Biochemist: Which surface does this minibinder cover on its target, a bacterial ThiS family protein?

The target sequence is: MAGNIELHAFMGLADVFRQRQWSNPHAFCLDADLTGKALLAALDIDASNVEVMFINRKAFAVDCARIHPGDRVALVPPGVPGPHRFLLGFKNR

The 64-residue starting binder is: SNEKIFKKAFKIIKKIVKQNPKISEKEAEKIIRLILKRLGLKDEPDMEVMIDILLVYVEKILNQ

Folding the sequences together gives this model.
Amino acid sequence: MAGNIELHAFMGLADVFRQRQWSNPHAFCLDADLTGKALLAALDIDASNVEVMFINRKAFAVDCARIHPGDRVALVPPGVPGPHRFLLGFKNR
Amino acid sequence: SNEKIFKKAFKIIKKIVKQNPKISEKEAEKIIRLILKRLGLKDEPDMEVMIDILLVYVEKILNQ
């Protein structure tokens, strides 16, 4: 069943939304489940610019993420220090 | 900058959780939001994601 995801862009990724004249958060329509990589392709966002997705407030690496219509999705770029990197096994710095 | 605010908030939250290990996620979210605002964060979209990130730490402690 189709539905909007609530899409949040963090820090430098917010510039992408601004350039597209998208609000942040932005409502983006999905009509099927997507993997994290498929969502980024649908958004035309280079996967190298996203390290972590928070899906309904839980952290996932992009390769492990699955998004459903209606989800809240936050996109986090590489290099943001914090506990999400520790939990997912990225080197902290 | 928002990064400096985030780093300061993380240090404060680590201390609070250590002193209050039975804090609920809802209580932690409210405290994180208050701390970020008091540190001068005005960027509401960044605030919501900073809360997501800081709650990862709280969740880890609560599940030990």

Structural biologist: It covers a hydrophobic patch formed by the target's strand residues F10, F54 and A74, along with loops around M11 and P83. The binder's third helix makes most of the contacts, and its acidic side chains pair with target R57 and R72. All structures and binding effects here are computed, and none is measured experimentally. Each candidate is compared with the reference, the best design so far.

Biochemist: The first candidate is E3M/Y57E. What happens?

Structural biologist: Binder E3, in the first helix, only grazes target M11, while Y57, in the third, rests against target P83. The pair is predicted to improve binding and becomes the reference. M3 lies against target M11 and P81, and E57 keeps the P83 contact. Methionine plausibly suits those nonpolar neighbours better than glutamate, although neither substitution is tested alone.

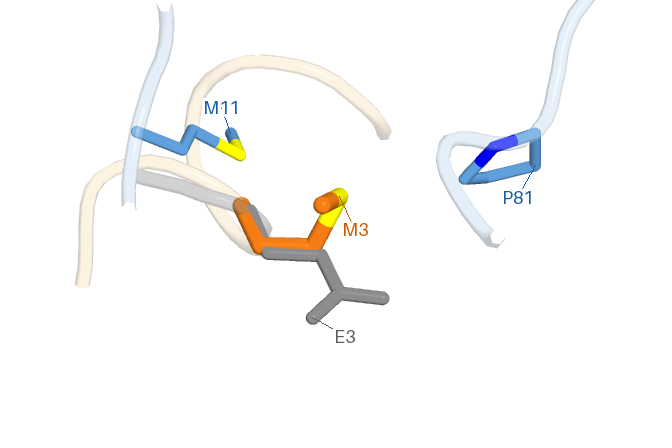
Binder substitution E3M with target M11 and P81, showing the old side chain in gray, the new one in orange and target residues in blue. The close-ups each come from a single predicted structure, whose polar contacts are dashed; the text goes by what most predictions agree on, which may be fewer bonds.

Biochemist: What about N2F, next door?

Structural biologist: Binder N2 makes marginal contact with target M11. With phenylalanine, predicted affinity is lower, so N2 stays. The ring finds no stable partner, and binder E57 loses target P83. The added hydrophobic surface probably has nowhere to bury itself.

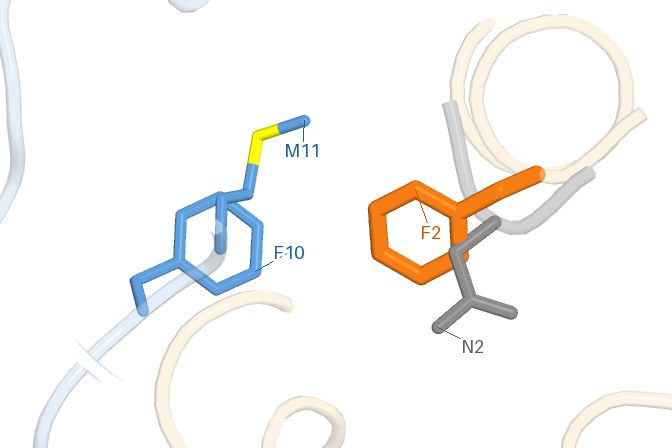
Binder substitution N2F with target F10 and M11.

Biochemist: How does I53S fare in the third helix?

Structural biologist: Binder I53 sits against target F10, F54 and H84. Computed binding goes down sharply, and the candidate is dropped. Serine retains only F54, and new contacts elsewhere do not compensate. A small polar side chain likely leaves the space beside those aromatic rings poorly filled.

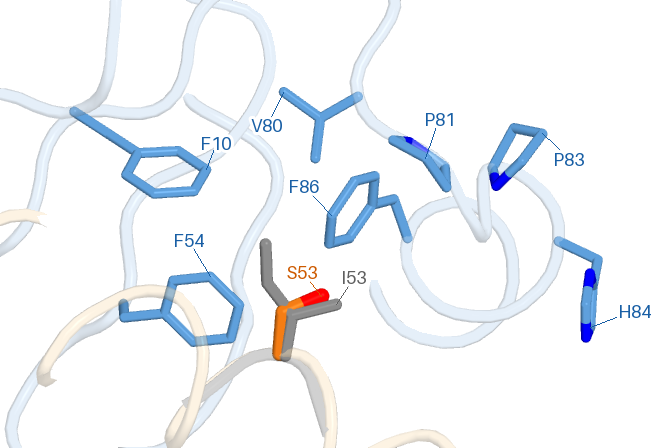
Binder substitution I53S with target residues including F10, F54 and H84.

Biochemist: And replacing two aspartates, with D46W/D52I?

Structural biologist: Both are in the binder's third helix. D46 touches target F10 and M11 and hydrogen-bonds to the M11 backbone; D52 meets target F54 and forms salt bridges with R57 and R72. The pair is predicted to be strongly deleterious and is discarded. The binder cannot be placed reliably, so its new contacts are unknown. Losing those polar interactions is a plausible cause, but the two effects cannot be separated here.

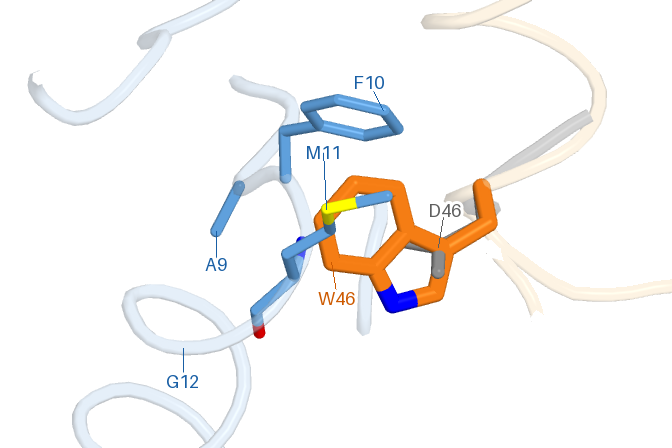
Binder substitution D46W, laid onto the earlier design's pose, with target A9, F10, M11 and G12.

Biochemist: What does V49Y/M50F do?

Structural biologist: In the same helix, binder V49 nestles against target F10 and A74, and M50 also leans on that F10. Predicted affinity is much lower, so the reference stands. Y49 contacts target F10 and V80, F50 has no lasting partner, and the binder shifts, losing contacts with target N24, P81 and P83 while forming new salt bridges. The rings may be too bulky for the original fit.

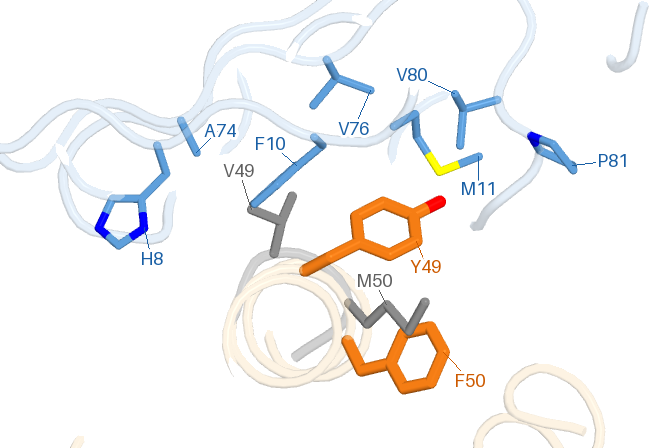
Binder substitutions V49Y/M50F with target residues including F10, A74 and V80.

Biochemist: Suppose the tyrosine comes with a different partner, as in D46E/V49Y?

Structural biologist: This replaces the aspartate bonded to the target's M11 backbone and the valine over target F10 and A74. It is predicted to impair binding severely and is not kept. E46 makes no persistent contact, Y49 again reaches target F10 and V80, and the binder shifts with the same gains and losses. That repetition points to the shared tyrosine, without isolating it.

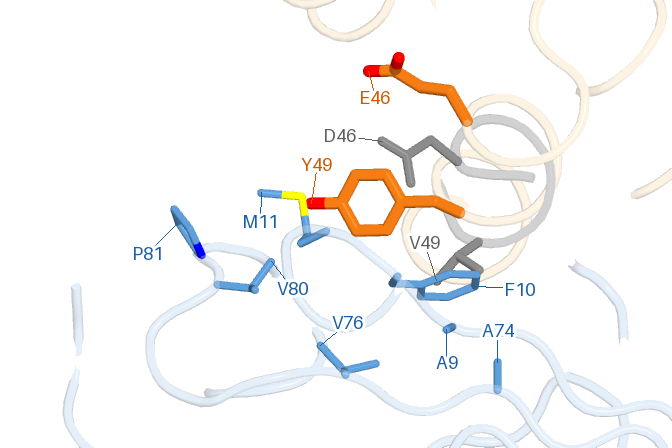
Binder substitutions D46E/V49Y with target residues including F10, M11, A74 and V80.

Biochemist: Further along that helix, what comes of V56H?

Structural biologist: Binder V56 touches target F54, P83 and L87. Histidine is predicted to be beneficial and joins E3M/Y57E in the reference. H56 keeps target F54 and trades the loop contacts for A59 on a strand. The first helix also resettles: binder N2, F6 and F10 gain target M11, V80 and P81, respectively, while some other contacts lapse. The benefit could come from this overall seating as much as from the histidine ring.

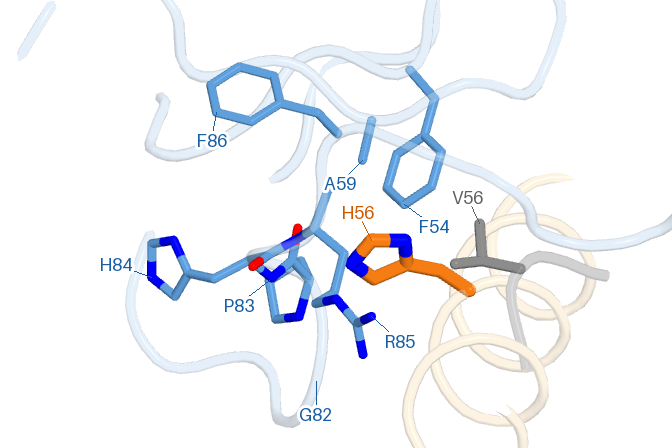
Binder substitution V56H with target residues including F54, A59 and P83.

Biochemist: What follows from V49K/H56W?

Structural biologist: Binder V49 covers target F10 and A74, and H56 lies against target F54 and A59. Computed binding goes down steeply, and both residues stay as they were. No dependable bound arrangement emerges. Burying a lysine's charge on a hydrophobic patch is likely costly, though the large tryptophan may also contribute.

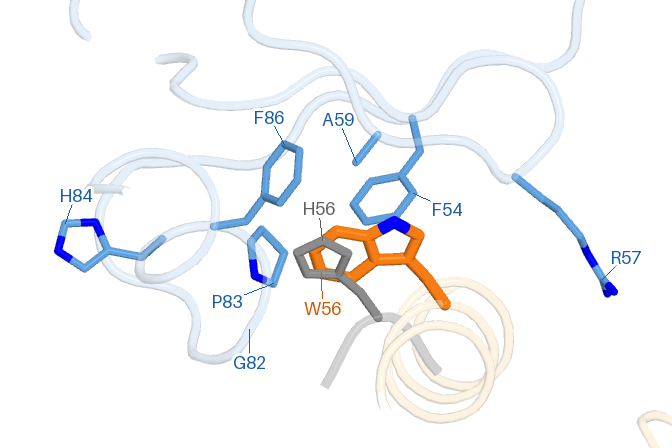
Binder substitution H56W with target residues including F54, R57 and A59.

Biochemist: Back in the first helix, what about F6V?

Structural biologist: Binder F6 rests on the target loop at V80 and P81. Valine is predicted to be very harmful and is rejected. V6 has no consistent contact with the target, although binder M3 picks up V80 and P81. Valine is probably too short to reach the loop, and its branching near the backbone is also less favorable in a helix.

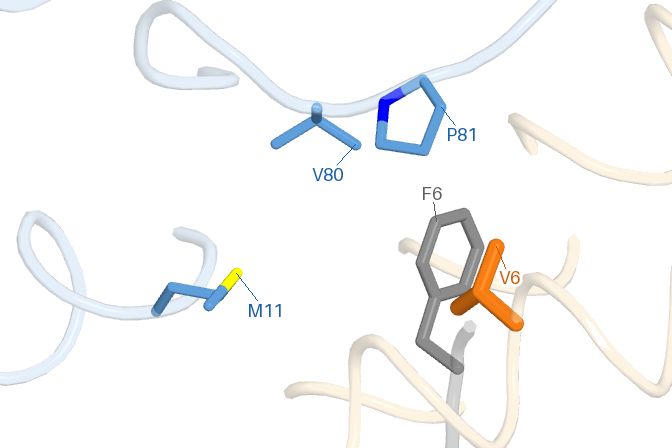
Binder substitution F6V with target M11, V80 and P81.

Biochemist: How does D46G/E48N compare with the reference?

Structural biologist: Binder D46 contacts target F10 and bonds to the M11 backbone, whereas nearby E48 now just brushes target R72. Predicted affinity is far lower, so neither is carried forward. G46 hardly reaches target F10, and N48 only skims target H8 and R72. The lost hydrogen bond and glycine's flexibility are plausible causes, but removing the charge at binder position 48 could matter too.

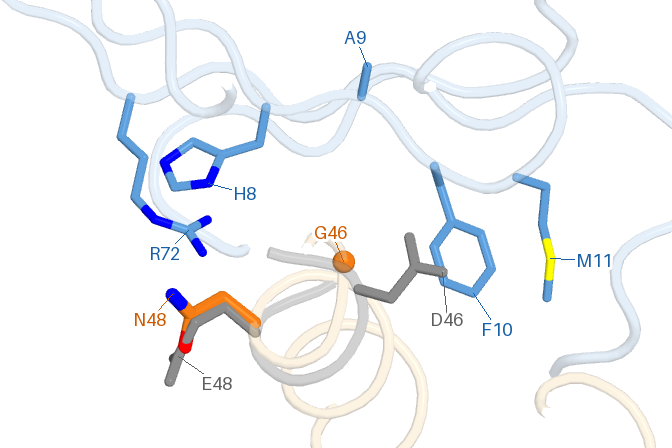
Binder substitutions D46G/E48N with target residues including H8, F10, M11 and R72.

Biochemist: What happens with E25F, in the second helix?

Structural biologist: Binder E25 has no regular partner on the target. The substitution is predicted to be neutral, and the reference is unchanged. Phenylalanine finds no partner either, which suggests that this position lies outside the working interface.

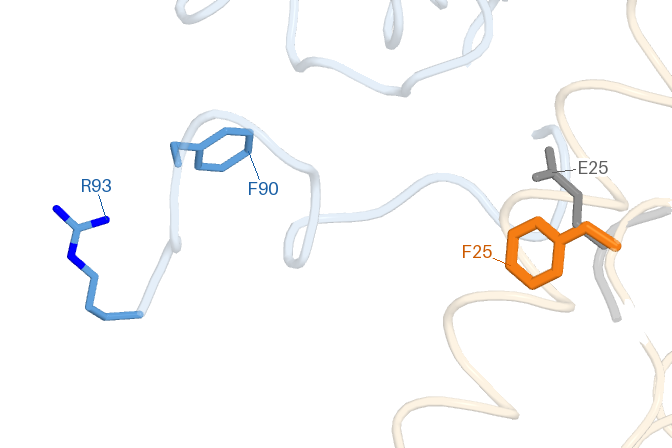
Binder substitution E25F with target F90 and R93.

Biochemist: And F6N?

Structural biologist: This again removes the binder ring lying on target V80 and P81. It is predicted to impair binding greatly and is set aside. The binder's placement becomes too uncertain to describe contacts. A polar amide is presumably a poor match for those nonpolar side chains.

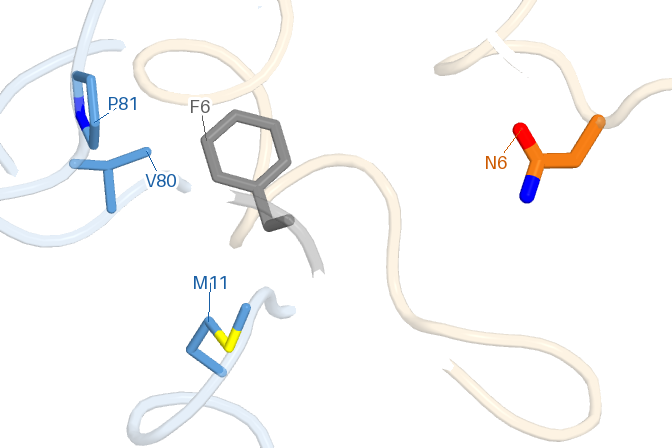
Binder substitution F6N, laid onto the earlier design's pose, with target M11, V80 and P81.

Biochemist: What does D52I do by itself?

Structural biologist: Binder D52 touches target F54 and pairs with the charges of R57 and R72. Computed binding goes down by a large margin, so aspartate remains. Isoleucine still contacts target F54 and R57 but cannot form salt bridges. The likely lesson is that these arginines need a negative partner, and hydrophobic contact does not replace it.

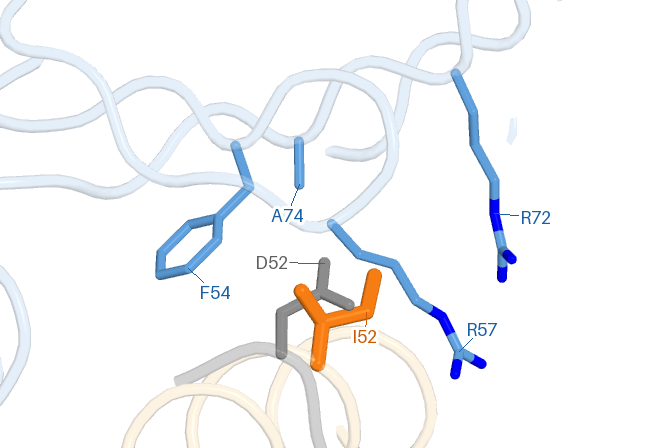
Binder substitution D52I with target F54, R57, R72 and A74.

Biochemist: How about E25L/H56S?

Structural biologist: Binder E25 is free of stable target contacts, while H56 meets target F54 and A59. Predicted affinity is about the same, and the reference holds. L25 stays unengaged, and both S56 and binder E57 touch target P83. Position 56 therefore seems not to require a ring, perhaps because loop contacts make up for those lost on the strands.

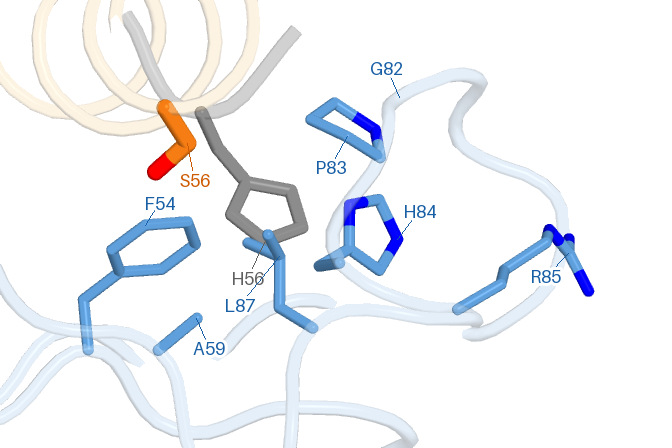
Binder substitution H56S with target residues including F54, A59 and P83.

Biochemist: What is the result of F6L?

Structural biologist: Binder F6 still lies against target V80 and P81. With leucine, computed binding goes up, and this candidate becomes the reference. L6 holds target P81, binder M3 gains target V80 and P81, and binder L55 meets target R57. Those surrounding changes also appear with F6V, so they alone cannot explain the gain. Leucine probably allows that arrangement while still reaching the loop, which valine fails to do.

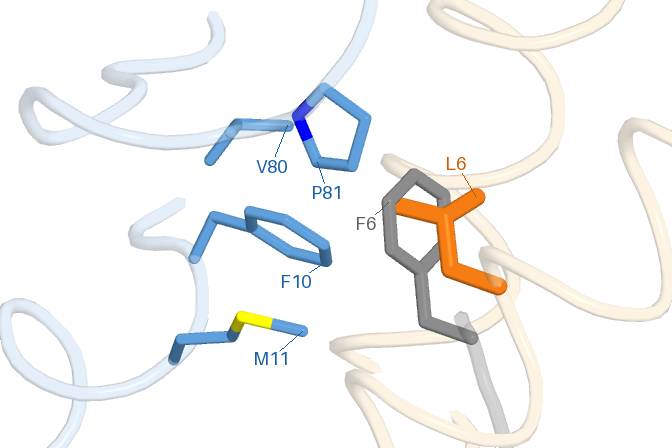
Binder substitution F6L with target F10, M11, V80 and P81.

Biochemist: And V49T?

Structural biologist: Binder V49 sits on target F10 and A74. Threonine is predicted to be deleterious, so valine is retained. T49 keeps the same partners and has nearly the same shape, but a hydroxyl replaces a methyl group. The penalty likely comes from burying that polar group on a nonpolar surface.

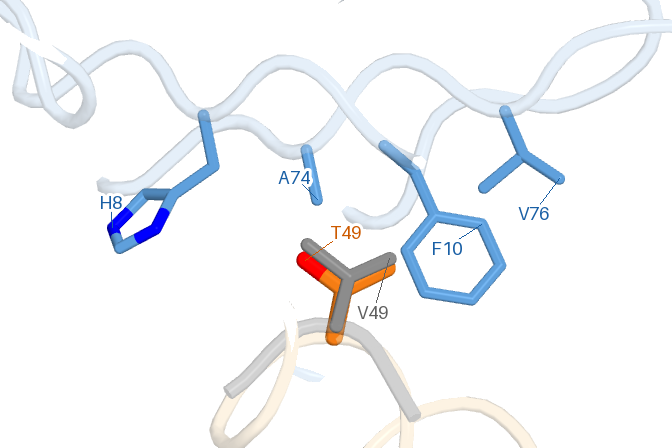
Binder substitution V49T with target H8, F10, A74 and V76.

Biochemist: What does K14R change?

Structural biologist: Binder K14, in the first helix, makes no sustained contact with the target. The substitution is predicted to be neutral and is not adopted. Arginine is equally unengaged and keeps the positive charge, so the target probably encounters little difference.

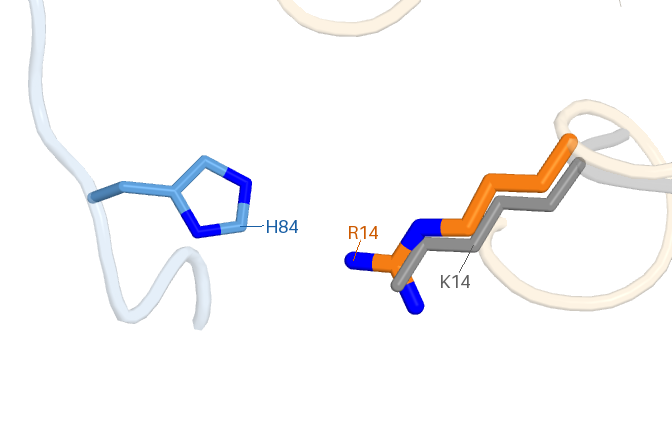
Binder substitution K14R with target H84.

Biochemist: Which design comes out best overall?

Structural biologist: The one carrying E3M/F6L/V56H/Y57E. Its predicted affinity is much higher than that of the starting binder, and its interface is modelled with confidence.

Its sequence is: SNMKILKKAFKIIKKIVKQNPKISEKEAEKIIRLILKRLGLKDEPDMEVMIDILLHEVEKILNQ

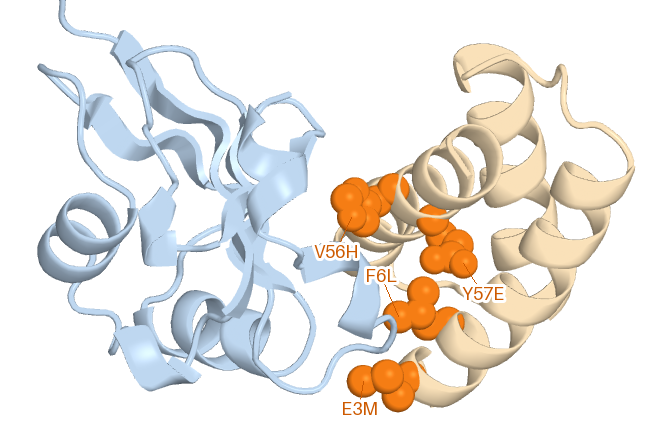
The whole final complex, with the target in pale blue, the binder in pale orange and side chains that differ from the start as orange spheres.

Biochemist: So what does this target want from a binder?

Structural biologist: The predictions favor a third helix with a closely fitted hydrophobic center: binder V49, M50 and I53, together covering target F10, F54 and A74. They also favor aspartates beside it, with D52 pairing with target R57 and R72, and D46 bonding to the target's M11 backbone. The evidence for D46 and M50 comes only from paired substitutions.

In the first helix, they favor nonpolar side chains that reach the target loop around P81: leucine at binder position 6 and probably methionine at 3. At binder position 56, histidine is preferred to valine, and serine appears tolerated. Binder positions 14 and 25 are indifferent to the substitutions tried.

The predictions argue against polar and probably bulky residues at binder position 49, a small polar residue at 53, short or polar ones at 6, an aromatic ring at 2, and loss of the negative charge at 52.